The surface that this minibinder covers on its target, a bacterial SWIM-type domain-containing protein, is built from helices and adjoining loops. It offers a small nonpolar patch around a valine and a glycine, several hydrogen-bonding groups, and a helix face where a leucine lies among polar side chains.

Target sequence: MGQSIEFDVRDPTLVECRVTFVKSGDNLSVFCTCEMGRRQQYCAHRLDILRGDTSGIVSDNVAEAASIGQWAVGTDVYSAMLEIEQCEHRAAEADRRLDEAKLRLGVAMRD

The 73-residue binder meets this surface with two helices. Its starting sequence is: HSRRERMARLRELRRKLAQAIALLKKARRLLRRLEASGDTSARAENRKINLENAIDFFEWQIKRFRREIRELQ

Predicted structure:
């Protein structure tokens, strides 16, 4: 059974874009009308919805975003998204640890 | 943090936690179904890896969200 969900999204620096998720069997296809999406390259509009961030959605169907994760689990698209999430988290933790180390150095240098 | 900011953060964490739990259950069901199918194709092996990785991610995420909620309460 083929299913499709479509969102209108707004980027503060661009006109509205349309993001479309199409589920066909075990496959998920994701399209965006923005320049990067037309080239089938990375774009934040698609990633944000895929990760459950609904802040950019301006269409009336925000609640349908919850279905996207349910559709996407197990797909290569979702696996790539999860890898990005893990990398972002590790980078943030590294930044916190670096800040802590700088603080400890500063304290040590005063003694 | 103001009380308003703390309560808004708690609501968001609880929402994310509920979503992670639902997706974990889905991933586990899909993995069980895939393993029961007996499919040994390259496509099936790739999907198994994707599902196993998703399960690990959600388990980690749930632990993290629960910890953050405890710290804000």
């Amino acid at each position: 059974m083929g299913q499709s969900i479509e969102f209108d999204v707004r980027d503060p620096t661009l006109v509205e874009c349309r993001v479309t998720f199409v589920k066909s069997g075990d496959n998920l296809s994701v399209f965006c009308t923005c320049e990067m999406g037309r080239r089938q390259q990375y774009c934040a509009h698609r990633l944000d919805i895929l990760r459950g961030d609904t802040s950019g959605i301006v269409s009336d169907n925000v609640a349908e975003a919850a279905s996207i994760g349910q559709w996407a689990v197990g797909t290569d698209v979702y696996s790539a998204m999860l890898e990005i999430e893990q990398c972002e988290h590790r980078a943030a933790e590294a930044d916190r640890r670096l800040d802590e180390a700088k603080l400890r150095l500063g304290v040590a240098m005063r003694d | 943090h103001s009380r308003r900011e703390r309560m808004a953060r708690l609501r968001e964490l609880r929402r994310k936690l509920a979503q992670a739990i639902a997706l974990l259950k889905k991933a586990r069901r899909l993995l069980r179904r895939l393993e029961a199918s007996g499919d040994t194709s390259a496509r099936a092996e790739n999907r198994k890896i994707n599902l196993e990785n998703a399960i690990d991610f959600f388990e980690w995420q749930i632990k993290r969200f629960r910890r953050e909620i405890r710290e804000l309460q």

All structures and effects described here come from comparing computed models, and none is measured. Each step mutates the template, meaning the best design so far.

Step 1 introduces A27G/L51E, and predicted binding is much weaker. In the template, L51 on helix 2 rests against target V73 and G74, while A27 on helix 1 grazes V73. The variant cannot be placed reliably. A charge on this nonpolar patch is a plausible cause, although glycine may also destabilize helix 1.

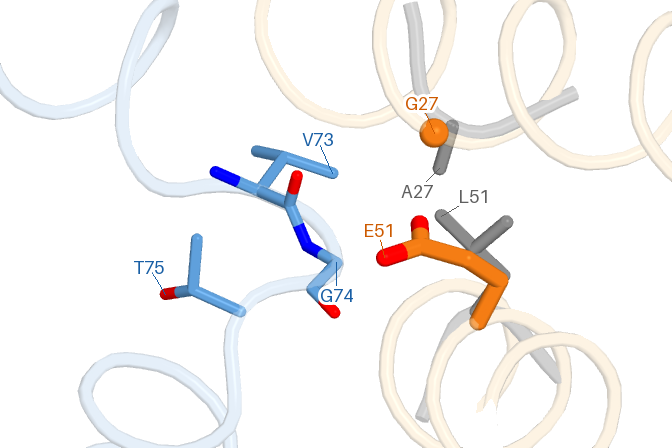
L51E and A27G, laid onto the template's pose near target V73, G74 and T75, with old side chains gray, new ones orange and target residues blue. These views use one predicted model apiece and draw its polar contacts as dashes; a bond that most other predictions lack is treated as absent in the text.

With A22K/F57M in step 2, the design ranks lower. Binder position 22 only brushes target Q70 as either residue. On helix 2, F57 lies across target L82, E85 and Q86, whereas methionine misses E85. The lost ring is the likelier explanation, but the mutations are not tested separately.

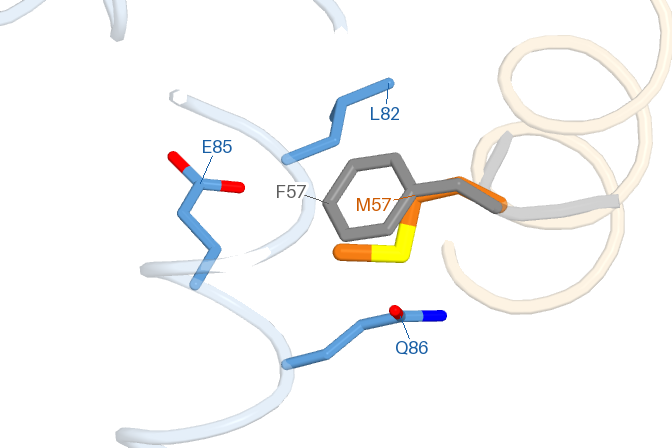
F57M beside target L82, E85 and Q86.

Step 3, Q19S/W60Q, leaves predicted affinity about the same. The binder gives up the marginal contact of Q19 with target G52 and the packing of W60 against target H89. Meanwhile its K26 and R47 gain hydrogen bonds to the backbone of target Q70 and G74, respectively, which may offset the losses.

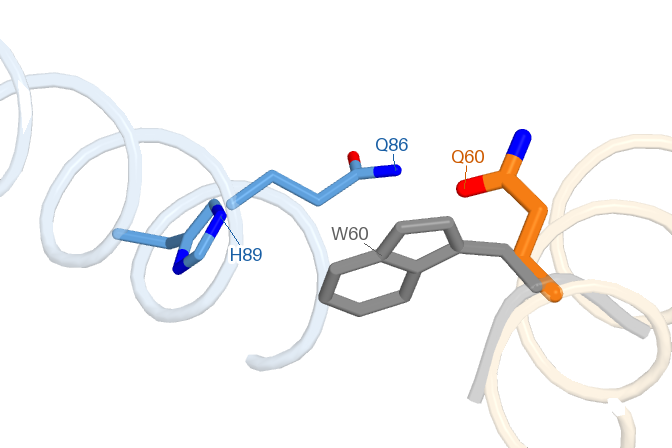
W60Q near target Q86 and H89.

In step 4, Q19R makes the modelled interaction stronger. Where glutamine on helix 1 scarcely reaches target G52, arginine lies against target R51 and G52 and hydrogen-bonds to the backbone of L50 and R51. Its length and multiple donors probably suit these backbone carbonyls, which the shorter glutamine and serine do not engage. Q19R enters the template.

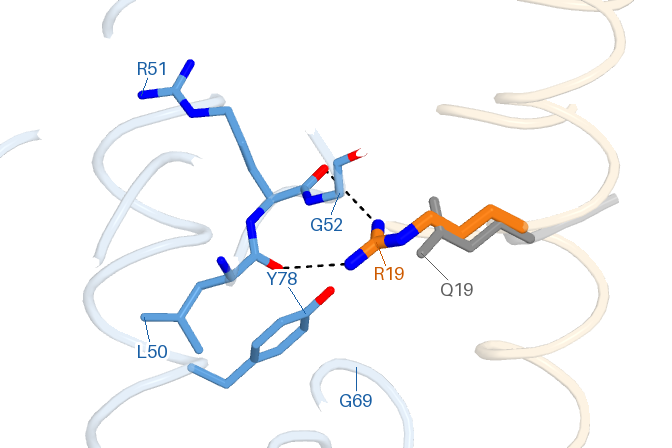
Q19R among target L50, R51, G52, G69 and Y78.

Step 5 combines R3E/F57Y, and the ranking hardly moves. Binder position 3 has no lasting contact with the target before or after. Tyrosine at 57 preserves the packing of phenylalanine and adds a hydrogen bond to target E85. That bond may do little more than replace bonds to water.

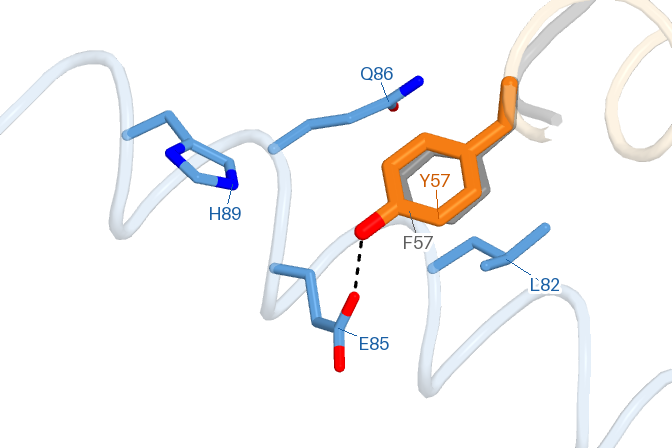
F57Y with target L82, E85, Q86 and H89.

For L30E/F58H, in step 6, predicted affinity increases greatly. On helix 2, F58 packs against target V73 and Y78, whereas histidine forms a hydrogen bond to Y78. On helix 1, L30 skims target V73, and its glutamate replacement has no persistent partner. New packing also appears between binder K26 and target V73, binder N50 and target T75, and binder A54 and target Y78. A smaller, polar ring may let the helices settle more closely, but the gain cannot be assigned to either mutation alone. Both are carried forward.

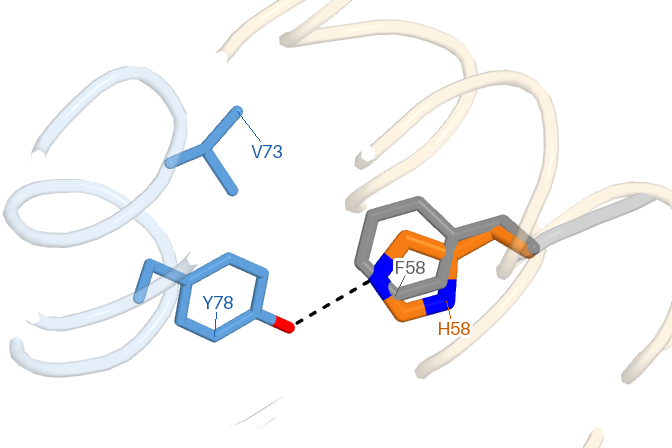
F58H beside target V73 and Y78.

Step 7 makes F57Y alone, with essentially no change in predicted binding. The ring still covers target L82, E85 and Q86, and the hydroxyl again bonds to E85. An extra hydrogen bond need not be a net gain, since both partners must shed water to form it. The template keeps phenylalanine.

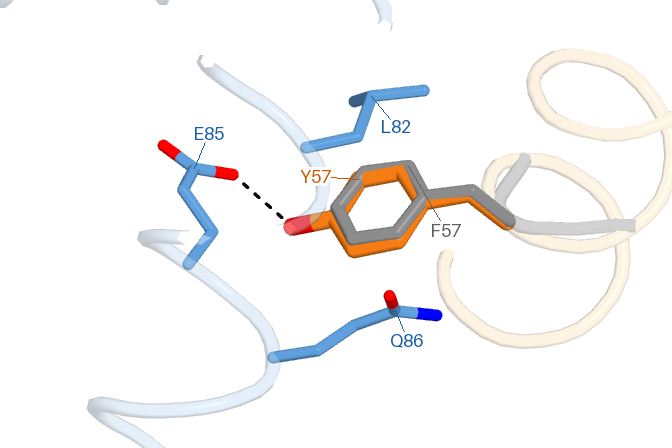
F57Y against target L82, E85 and Q86.

Q61E, in step 8, is neither favored nor disfavored by the calculation. This helix 2 position makes no stable target contact as glutamine or glutamate, which probably explains why the added charge is tolerated.

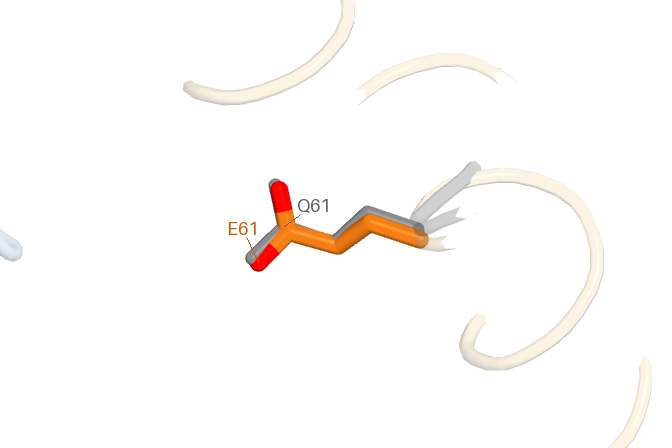
Q61E, with no target residue near enough to be drawn.

Step 9 brings K26V/F57Y and ranks about level with the template. Binder K26, on helix 1, contacts target Q70 and V73, but valine retains only Q70. Tyrosine at 57 trades packing against target E85 for a hydrogen bond to it. Binder N50 and A54 lose their packing against target T75 and Y78, and binder E30 comes near the like-charged target D26. The contacts do not explain why these changes cost so little.

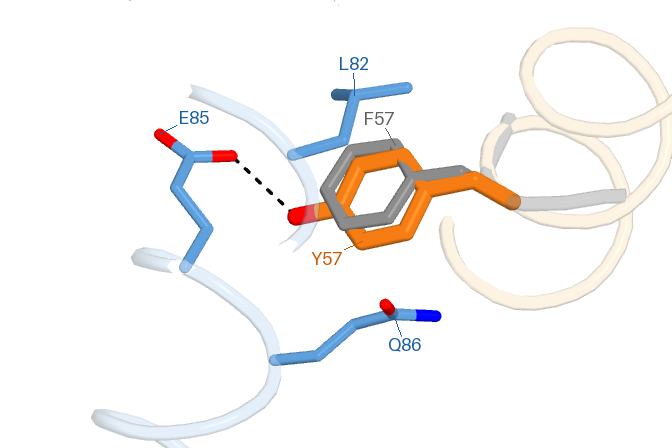
F57Y alongside target L82, E85 and Q86.

In step 10, N50S/H58M decreases predicted affinity sharply. The template's N50, on helix 2, is a polar hub that hydrogen-bonds to target D76, S79 and the backbone of G74, while its H58 bonds to target Y78. No dependable pose emerges for the variant. Serine is probably too short to sustain the network, and methionine is a poor hydrogen-bonding partner, so either mutation could contribute.

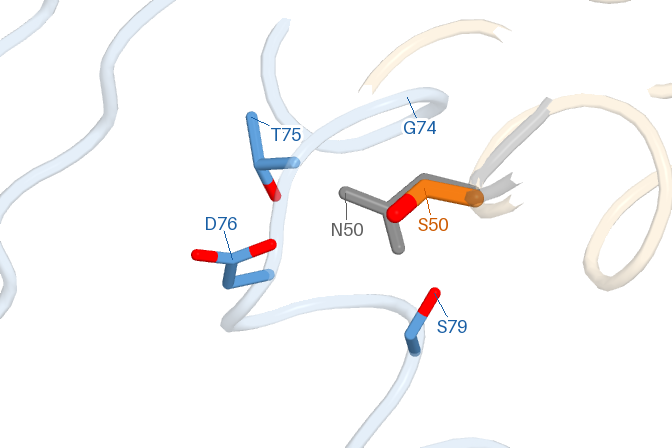
N50S, laid onto the template's pose, with target G74, T75, D76 and S79.

After E52R/F57Y in step 11, the modelled interaction is about as strong as before. Binder position 52 remains without a regular partner, and Y57 adds its bond to target E85. Binder R47 gains hydrogen bonds to the backbone of target D26 and V73, while binder K26 and A54 lose packing against target V73 and Y78. These shifts may roughly cancel.

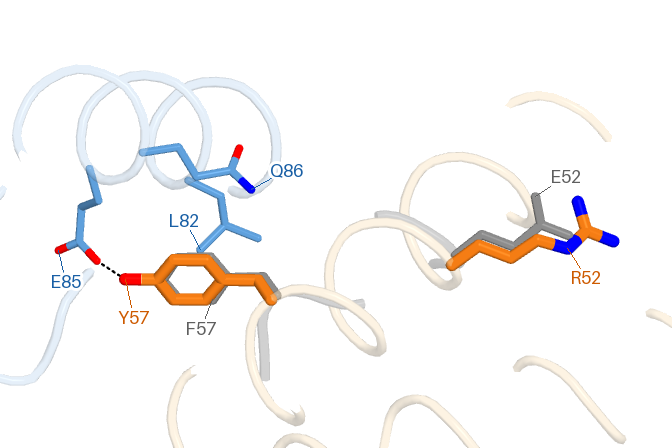
F57Y and E52R, shown with target L82, E85 and Q86.

Step 12 is L23Q, which the calculation strongly disfavors. In the template, this helix 1 leucine nestles against target G69, Q70 and V73. With glutamine, the binder's placement becomes uncertain. Because the two side chains are similar in size, this single mutation suggests that the site needs a nonpolar surface and offers a buried amide little in return.

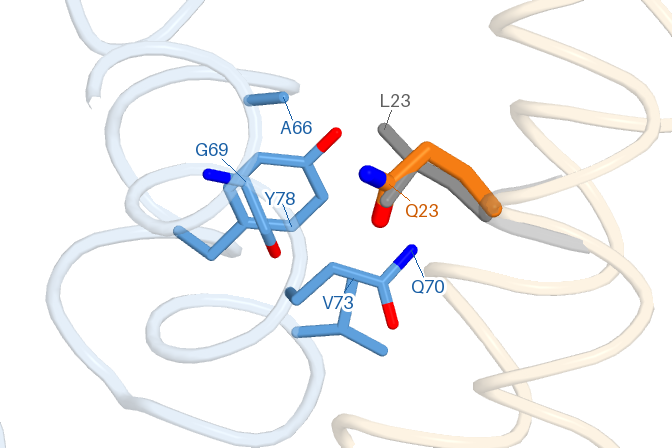
L23Q, overlaid on the template's pose, near target A66, G69, Q70, V73 and Y78.

The R47N/N53W variant of step 13 ranks far lower. On helix 2, the template's R47 forms a salt bridge with target D26 and a hydrogen bond to the backbone of G74, while its N53 lightly touches target S79 and L82. The variant has no trustworthy pose to inspect. Asparagine lacks the reach and charge of arginine, and tryptophan may crowd the target helix, but their shares in the loss are unknown.

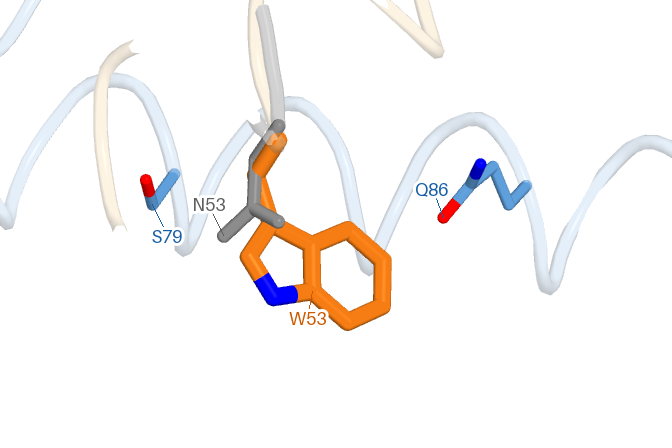
N53W, placed on the template's pose, beside target S79 and Q86.

With A27E in step 14, the modelled interaction gets much weaker. Alanine just reaches target V73, and glutamate makes only glancing contact with V73 and Y78. Other residues shift, however: binder L23 loses its packing against target Q70 and V73, and binder R47 its packing against target D26, despite new contacts elsewhere for binder R47 and H58. A larger, charged residue here seems to unseat helix 1 from the nonpolar patch.

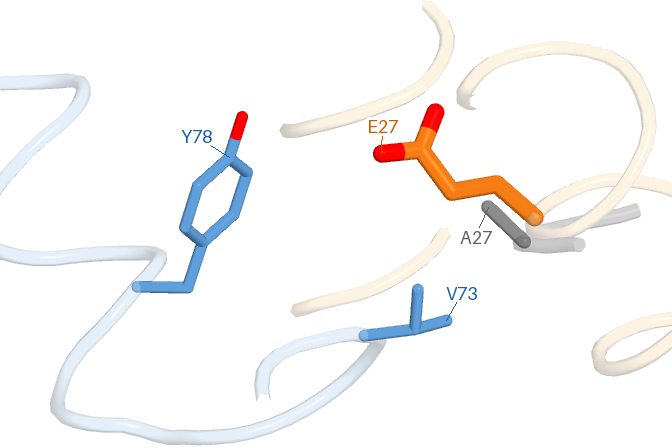
A27E near target V73 and Y78.

Step 15 introduces F57L, and predicted affinity decreases. Like methionine earlier, leucine keeps target L82 and Q86 but misses E85. A new hydrogen bond from binder Q61 to target E85 does not make up the difference. Since tyrosine is tolerated, the position appears to prefer a broad aromatic ring.

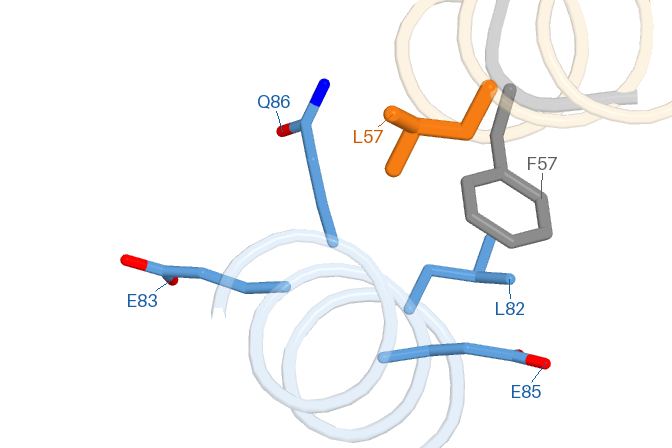
F57L with target L82, E83, E85 and Q86.

In step 16, R19D/F57Y makes predicted binding far weaker. Aspartate loses all of arginine's contacts with target L50, R51 and G52, while Y57 keeps the ring packing and bonds to target E85. As F57Y alone is neutral on this template, R19D is the likely cause: a short carboxylate cannot donate hydrogen bonds to backbone carbonyls.

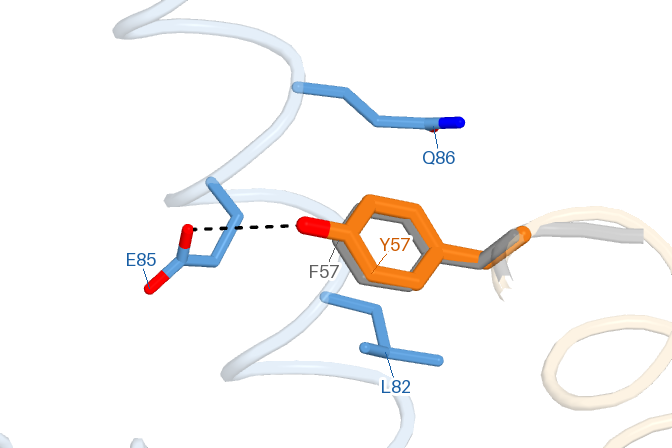
F57Y next to target L82, E85 and Q86.

The best design overall is the template established in step 6. It carries Q19R/L30E/F58H, ranks far higher than the starting design, and has a confidently predicted interface. Its sequence is: HSRRERMARLRELRRKLARAIALLKKARRELRRLEASGDTSARAENRKINLENAIDFHEWQIKRFRREIRELQ

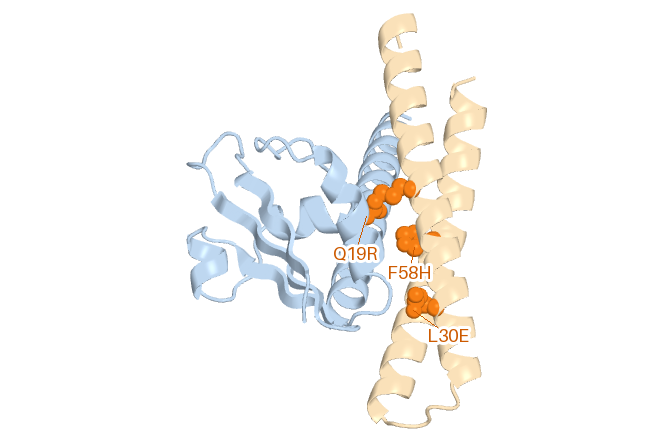
The whole final complex, with the target pale blue, the binder pale orange and the side chains that differ from the start as orange spheres.

Against this target, the predictions favor a nonpolar center flanked by well-placed polar groups. Binder L23 and L51 cover the patch around target V73, with a small alanine at binder position 27 beside them. An arginine at binder position 19 reaches the backbone of target L50 and R51, and phenylalanine or tyrosine at 57 spans target L82, E85 and Q86.

The favored design also has N50 bonding to target G74, D76 and S79, R47 pairing with target D26, and H58, introduced together with E30, bonding to target Y78. The evidence for these binder residues, as for L51, comes only from paired mutations. Binder positions 3, 52, 60 and 61 tolerate the replacements tried. The calculations argue against polar or charged side chains pressed onto the nonpolar patch, an acid at binder position 19, loss of the ring at 57 and, less certainly, shorter side chains at 47 and 50.